User: What is the target, and where does the binder sit on it?

Target sequence: MQTNLEQVTKIIRTLPLEDFNKVREVLDEEEQECKRIETDKKIGLEQRIEKFKKAEKWLSKNREKYMNQWVCLEGARLVAHGTDALEVHRKAKEAGIEIPFMEHIIDESLPFGGW

Starting nanobody: EVQLVESGGGLVQPGGSLTLSCAASGSTYAFDKMAWYRQAPGKKRELVAGITLAGTIKYMDSVKGRFTISRDNAKNSVYLQMNSLRAEDTAVYYCAALSLAGGRDDYWGQGTLVTVSS

The predicted pose of the binder on its target:
Amino acid sequence: MQTNLEQVTKIIRTLPLEDFNKVREVLDEEEQECKRIETDKKIGLEQRIEKFKKAEKWLSKNREKYMNQWVCLEGARLVAHGTDALEVHRKAKEAGIEIPFMEHIIDESLPFGGW
Amino acid sequence: EVQLVESGGGLVQPGGSLTLSCAASGSTYAFDKMAWYRQAPGKKRELVAGITLAGTIKYMDSVKGRFTISRDNAKNSVYLQMNSLRAEDTAVYYCAALSLAGGRDDYWGQGTLVTVSS
């Protein structure tokens, strides 16, 4: 079975001279699109990390108030909370949060609490 | 679909070292939390170490100072460097990952066996 690169190479070697610039243009367009997608992934990851840091900071300040509850956060904003994880998750989805930050707030003095 | 694959397990003498690796594949770019658990024969599975997307780390008491967890968010990978291994560290080690949506350990690997024996 030939690799994709081997197959594409064979096709390129059969091209008439007049088509070489057209193929080059297609390759350049595809390369630019791939680079754009990779840049968007990097930006998305950075934004997720920053939001996650804000949520962790909120938790450090609010653990006692919401002890034994589930919380759903969007950065430092409390979206929903309660004792039923499924209900809290459902409320987060209804609020349009695609990937909610969910945490069960328990006593961290217990062995490896919070995980 | 997300799949977690562990590697790096094996047989090692007491005092030795091993590095466990776990690679995630699928559409997920990075997880909220990644962790290593272990289960020895006849015992309950226990959390060994965890690391969050922001780099916050927790260890079980018996491994503090000997094990180091790390992650590479771009590769969707988590690692466990295990030093000064003891017979009681013998177990099957499992990689686990949580998505933001779950807030819990949602995905598990198949496990890699670590045996510490003379």
């Amino acid at each position: 079975m030939q690799t994709n690169l081997e197959q594409v190479t064979k096709i390129i070697r059969t091209l008439p001279l007049e088509d070489f610039n057209k193929v080059r243009e297609v390759l350049d367009e595809e390369e630019q699109e791939c680079k754009r997608i990779e840049t968007d992934k990097k930006i998305g990851l950075e934004q997720r990390i920053e939001k996650f840091k804000k949520a962790e900071k909120w938790l450090s300040k609010n653990r006692e108030k919401y002890m034994n509850q589930w919380v759903c956060l969007e950065g430092a904003r409390l979206v929903a909370h309660g004792t039923d994880a499924l209900e809290v998750h459902r409320k987060a989805k209804e609020a349009g949060i695609e990937i909610p930050f969910m945490e069960h707030i328990i006593d961290e003095s217990l062995p490896f609490g919070g995980w | 679909e997300v799949q977690l694959v562990e590697s790096g397990g094996g047989l090692v003498q007491p005092g030795g070292s091993l590095t466990l690796s776990c690679a995630a594949s699928g559409s997920t770019y990075a997880f909220d939390k990644m962790a290593w658990y272990r289960q020895a024969p006849g015992k309950k599975r226990e959390l060994v170490a965890g690391i969050t997307l922001a780099g916050t780390i927790k260890y079980m008491d018996s491994v503090k100072g000997r094990f180091t967890i790390s992650r590479d968010n771009a590769k969707n990978s988590v690692y466990l460097q295990m030093n000064s291994l003891r017979a009681e560290d013998t177990a099957v080690y499992y990689c686990a990952a949580l998505s933001l949506a779950g807030g819990r350990d949602d995905y598990w690997g198949q496990g890699t066996l670590v045996t510490v024996s003379s």

Expert: The target is a DUF5678 domain-containing protein from Acidobacteriota. The site combines a helical surface, including Arg48, Phe52 and Glu56, with a strand and loops running from Ile99 to Trp115. Every structure and binding outcome here comes from computation rather than experiment. Numbering is sequential along each chain, following no antibody scheme.

User: Does K58P, in CDR2, improve complementarity with the target?

Expert: No, predicted binding worsens greatly. Lys58 lies against target Trp115 and hydrogen-bonds to the Gly113 backbone. Proline cannot donate that bond and may distort the binder's strand, which could explain why no reliable pose emerges. The starting design remains the reference, meaning the best so far.

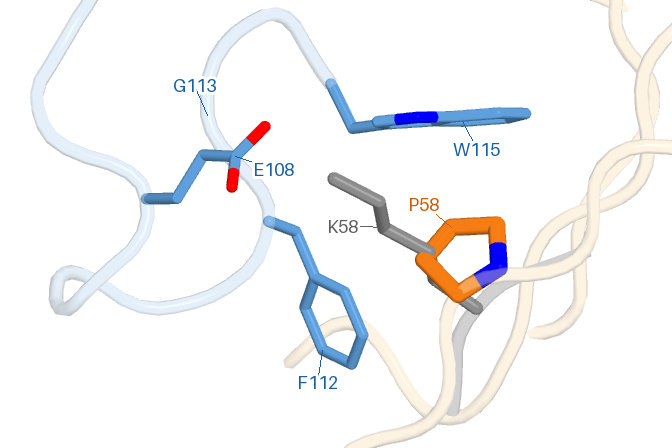
K58P near target Phe112, Gly113 and Trp115, with the old side chain gray, the new one orange and target residues blue. Dashes in these pictures mark polar contacts in a single prediction; the text goes by what most predictions agree on, which may be fewer bonds.

User: With A101P, in CDR3, is binding tightened or loosened?

Expert: Tightened, by the look of the prediction, so this becomes the reference. Alanine only grazes the target, whereas proline nestles against its Trp70, Ala85 and Met102. The pose shifts, and the added nonpolar contact seems to outweigh losing binder Asp32's salt bridge to target Arg48.

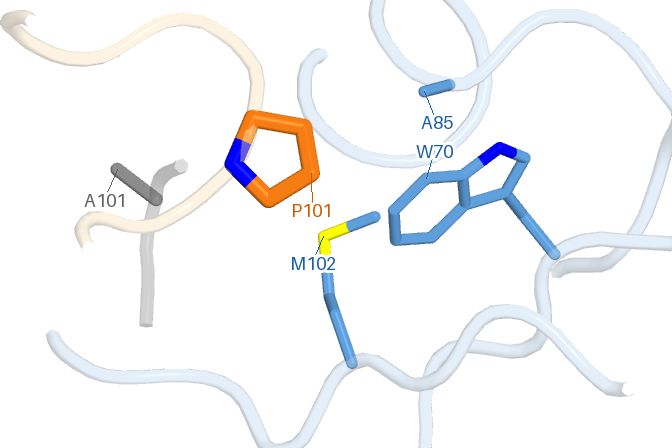
A101P beside target Trp70, Ala85 and Met102, with the old binder overlaid on the new pose.

User: Could I51L and T56V in CDR2, with L100F in CDR3, cost the binder some grip?

Expert: Yes, the predicted grip loosens sharply, leaving no dependable pose. Valine cannot reproduce Thr56's hydrogen bond to target Glu56, and phenylalanine may crowd target Pro100, where Leu100 rests. Ile51 only brushes target Trp115. Any of these mutations could be responsible.

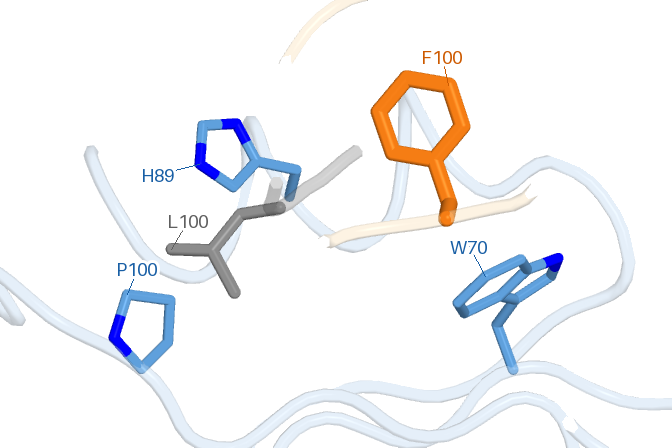
L100F overlaid on the earlier pose, near target Trp70, His89 and Pro100.

User: Does the variant with D32P in CDR1 and L100G outperform the reference?

Expert: No, it is predicted to underperform badly. Pro32 keeps aspartate's contact with target Phe52 and adds Phe101, but Gly100 gives up the packing against target Pro100. Binder Ala30 also loses its backbone hydrogen bond to target Arg48, perhaps because proline reshapes CDR1.

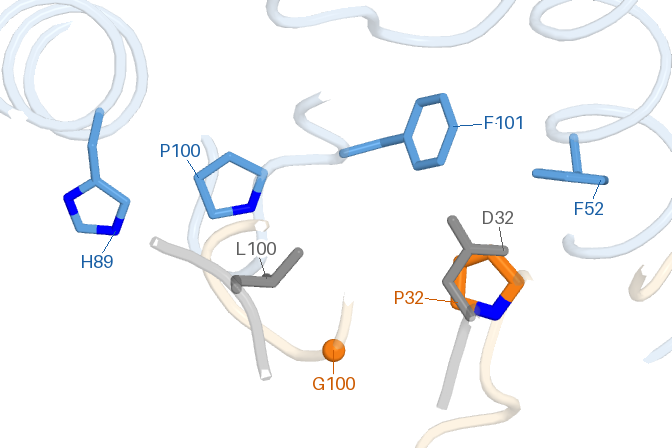
D32P and L100G with target Phe52, Pro100 and Phe101.

User: Would I57T in CDR2, with P101A and D105T in CDR3, likely compromise the hold?

Expert: Unlikely; the hold is expected to tighten, and all three carry forward. In a shifted pose, the restored Ala101 meets target Arg36 instead of the Trp70 patch, and Thr105 hydrogen-bonds to target Gln32, where aspartate had no lasting partner. Target Arg48 regains its salt bridge with binder Asp32 and bonds to binder Tyr29, which may help. Position 57 makes no stable contact either way.

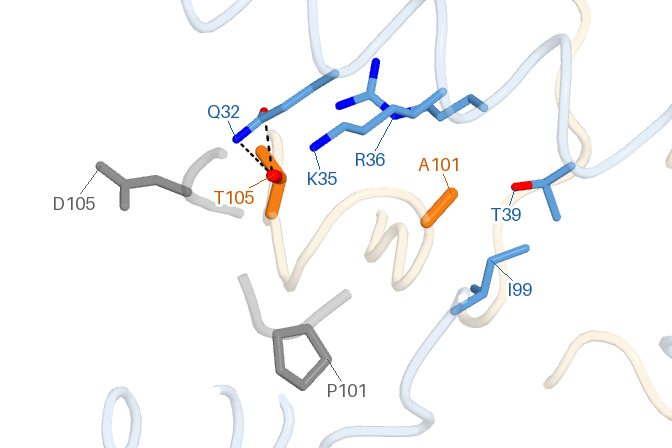
P101A and D105T near target Gln32 and Arg36, with the old binder overlaid on the new pose.

User: Is D32F an upgrade over this reference?

Expert: No, it's a predicted downgrade. Phenylalanine touches target Phe52, Ile99 and Phe101 but forfeits the Arg48 salt bridge. The pose moves, and binder Tyr29 loses its bond to that arginine too. The extra hydrophobic contact apparently fails to repay these losses.

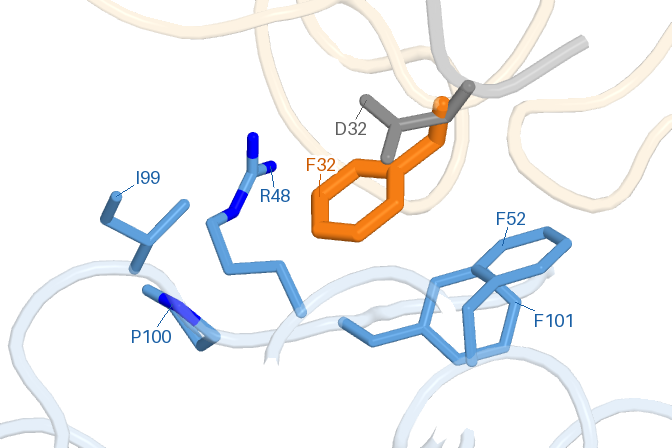
D32F among target Arg48, Phe52, Ile99 and Phe101.

User: Do I51W and L53Y, in CDR2, improve complementarity?

Expert: No, computed binding is far worse, with no convincing pose. Leu53 fits against target Arg48, Ile49 and Phe52, while Ile51 hardly reaches the target. Either large aromatic ring may be too bulky for its place.

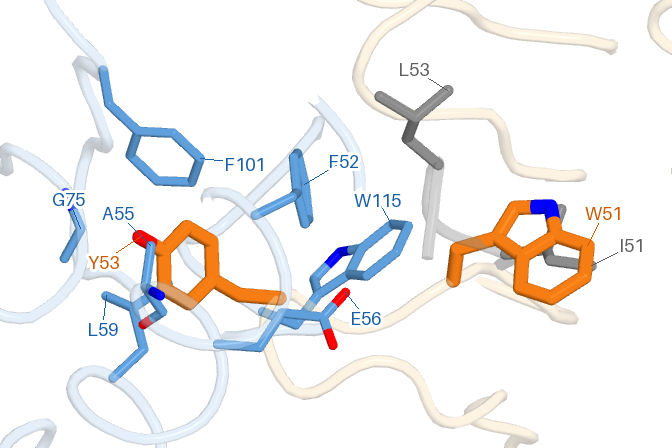
I51W and L53Y overlaid on the earlier pose, near target Phe52, Glu56 and Trp115.

User: With S99T and D106E, in CDR3, is binding tightened or loosened?

Expert: Greatly tightened, according to the prediction, making this the reference. Thr99 merely skims target Arg36, losing serine's hydrogen bond, while the longer Glu106 rests on target Pro111 rather than Phe112. Binder Asn73, in the framework, regains contact with target Leu45. These modest exchanges don't explain so large a gain.

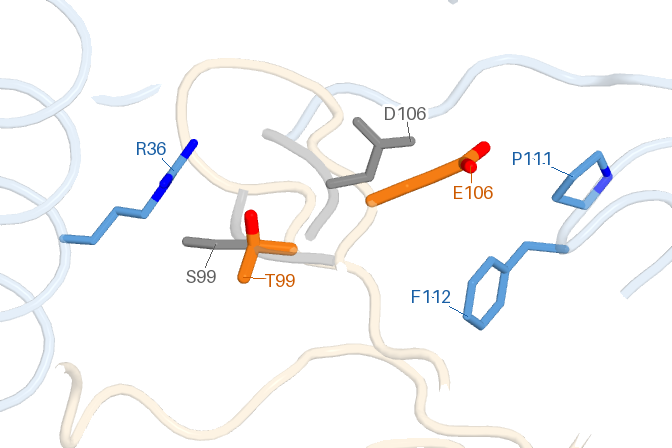
S99T and D106E with target Arg36, Pro111 and Phe112.

User: Could L53V and A54W in CDR2, with G102E in CDR3, cost some grip?

Expert: Yes, the modelled grip loosens drastically, and the pose becomes uncertain. Valine shortens Leu53's reach, and tryptophan may not fit where Ala54 meets target Phe52 and Lys53. Glutamate could also disturb Gly102's backbone hydrogen bond to target Pro100.

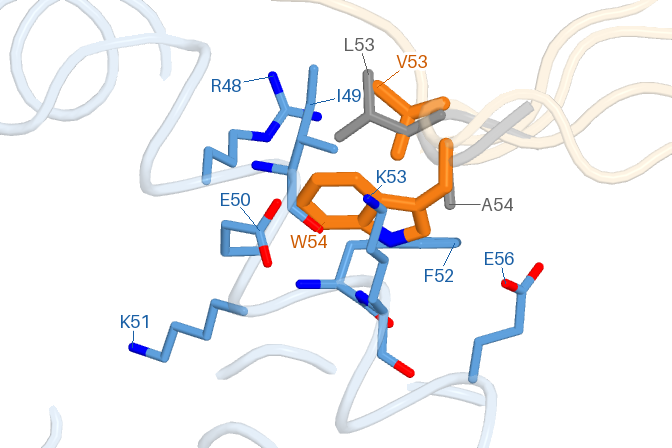
L53V and A54W overlaid on the earlier pose, near target Ile49, Phe52 and Lys53.

User: Does the CDR1 variant with Y29A and D32Y outperform the reference?

Expert: No, its predicted binding falls far short. Tyr29 spreads across target Arg36, Ile37, Asp40 and Arg48, whereas alanine scarcely reaches the last of these. Tyr32 contacts target Phe52, Glu56 and Phe101 but cannot form the salt bridge. Both losses may contribute.

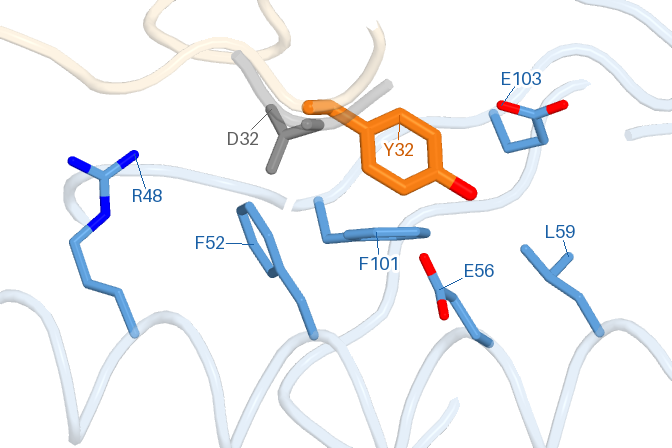
D32Y with target Arg48, Phe52, Glu56 and Phe101.

User: Would L53T with A54I likely compromise the hold?

Expert: Yes, the prediction has it severely compromised, without a trustworthy pose. Threonine offers less hydrophobic surface than leucine to target Ile49 and Phe52, and branched isoleucine may crowd the helix where alanine fits.

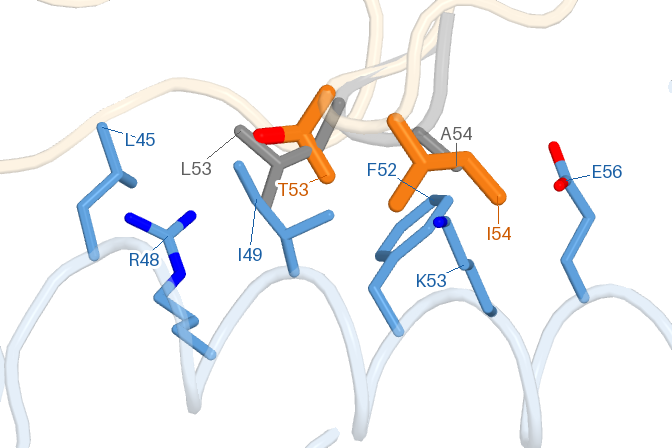
L53T and A54I overlaid on the earlier pose, near target Ile49, Phe52 and Lys53.

User: Is A97R, at the base of CDR3, an upgrade?

Expert: No, it's a steep predicted downgrade, and the binder cannot be placed reliably. Ala97 makes only glancing contact with target Phe112, so the likelier problem is accommodating a long, charged side chain.

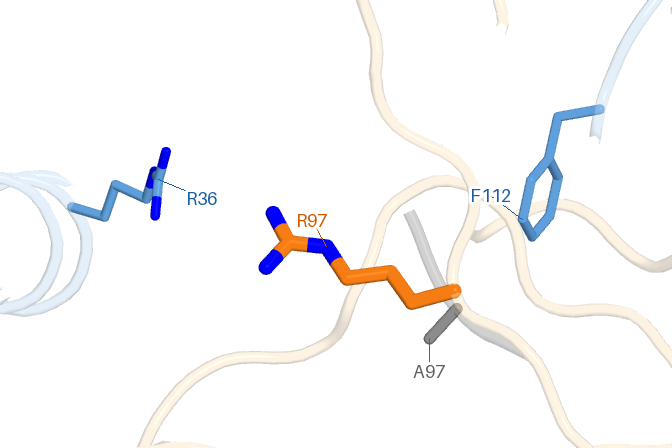
A97R overlaid on the earlier pose, near target Arg36 and Phe112.

User: Do T28I in CDR1 and G50Q in CDR2 improve complementarity?

Expert: No, modelled binding worsens greatly, and no clear pose results. Thr28 only brushes target Ile37 and Asp40, as Gly50 does target Trp115. Glutamine might take space that this tryptophan needs, though the round doesn't separate the mutations.

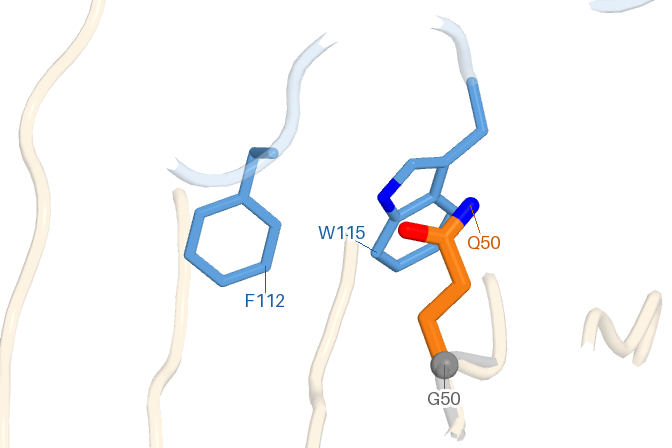
G50Q overlaid on the earlier pose, beside target Phe112 and Trp115.

User: With D32I and the CDR3 mutation A96W, is binding tightened or loosened?

Expert: Much loosened, by the look of the prediction, which offers no firm pose. Isoleucine cannot pair with target Arg48 as aspartate does, and tryptophan may overfill the spot where Ala96 meets target Phe112.

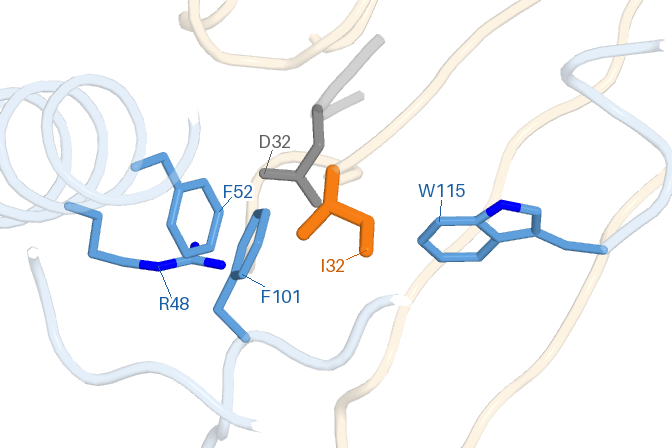
D32I with target Arg48, Phe52 and Phe101.

User: Could D32E, L100T and E106F cost some grip?

Expert: Yes, the computed grip loosens sharply, even though Glu32 keeps the salt bridge. Leu100 lies along target Phe101, Met102 and Glu103, pairing backbones with the methionine; in the shifted pose, Thr100 instead bonds to the target's Pro100 backbone. Phe106 loses touch with target Pro111. The CDR3 changes look the likelier cause.

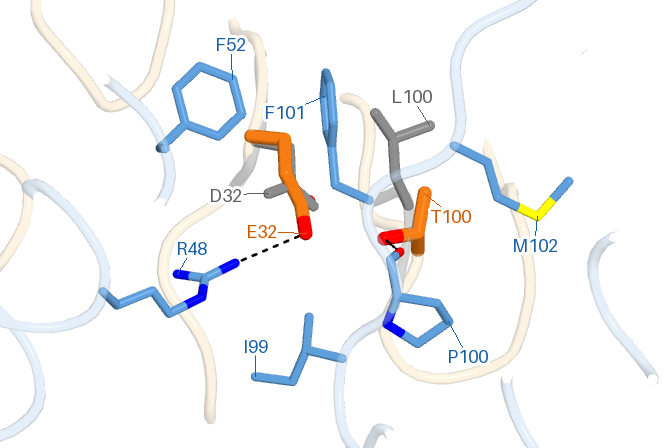
D32E and L100T near target Arg48, Pro100 and Met102, with the old binder overlaid on the new pose.

User: Does the CDR3 variant with T105Q and Y107D outperform the reference?

Expert: No, it is expected to bind far less well. In the reference, Thr105 hydrogen-bonds to target Arg36, which glutamine only grazes. Asp107 drops tyrosine's faint contacts with target Glu33 and Arg36. Binder Lys33 and Ala35 also lose their packing against target Phe112, suggesting a wider disturbance.

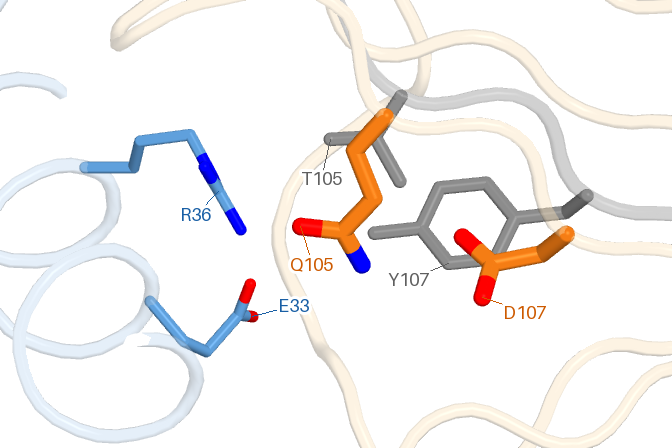
T105Q and Y107D beside target Glu33 and Arg36.

User: Would Y29R likely compromise the hold?

Expert: Unlikely; the predicted hold stays about the same, and the reference keeps tyrosine. Arginine still leans on target Arg48, but gives up tyrosine's hydrogen bond and broader packing while bringing like charges together. The contacts don't explain this tolerance.

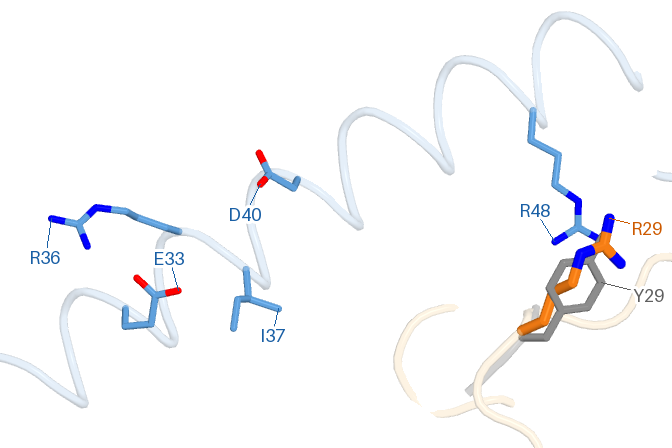
Y29R with target Arg36, Ile37, Asp40 and Arg48.

User: Are T52R and L53I in CDR2, with L100H, an upgrade?

Expert: No, they're a large predicted downgrade. Arg52 trades threonine's hydrogen bond to target Glu56 for a salt bridge with Glu103, while Ile53 keeps leucine's partners. His100 gains a hydrogen bond to target His89 but loses the backbone pairing with Met102. The new bonds seemingly cannot replace the old ones.

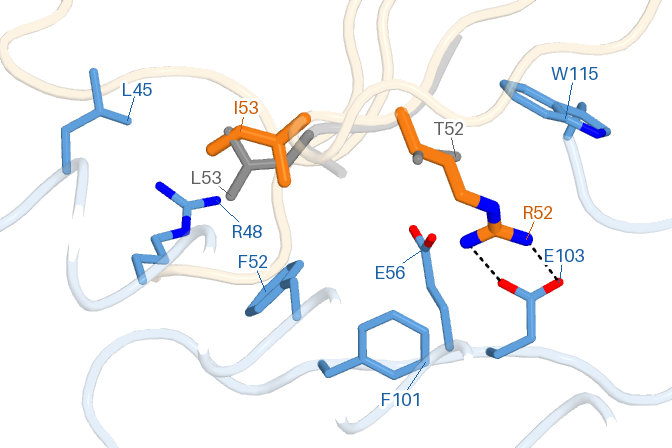
T52R and L53I near target Phe52, Glu56 and Glu103, with the old binder overlaid on the new pose.

User: Which design comes out best overall?

Expert: The round eight design, carrying I57T, S99T, D105T and D106E. It has a confidently modelled interface and is predicted to bind far better than the start.

Final sequence: EVQLVESGGGLVQPGGSLTLSCAASGSTYAFDKMAWYRQAPGKKRELVAGITLAGTTKYMDSVKGRFTISRDNAKNSVYLQMNSLRAEDTAVYYCAALTLAGGRTEYWGQGTLVTVSS

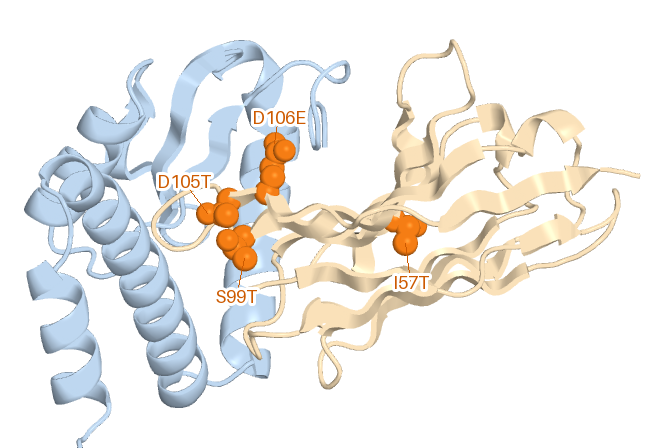
The final complex, with the target pale blue, the binder pale orange and side chains that differ from the start as orange spheres.

User: What does this target want from a binder?

Expert: Along the target's helices, the predictions favor aspartate at binder position 32 for target Arg48, leucine at 53 and alanine at 54 against target Phe52, and threonines at 52 and 56 for target Glu56. Binder position 29 accepts tyrosine or arginine.

Along the target's strand and adjoining loop, they favor binder Leu100 and Gly102 making backbone hydrogen bonds, with positive binder Lys33 and Arg104 meeting target Glu103. Around target Phe112 and Trp115, they favor small binder residues at 35, 50, 96 and 97, plus lysine at 58. The binder's Thr99, Thr105 and Glu106 belong to favorable combinations, though, like most of these preferences, none is tested alone.

The predictions disfavor proline at 58, arginine at 97 and an aromatic ring at 32. More tentatively, they argue against shrinking binder Leu53 or Leu100, or adding bulk where small residues leave room for the target's aromatic rings.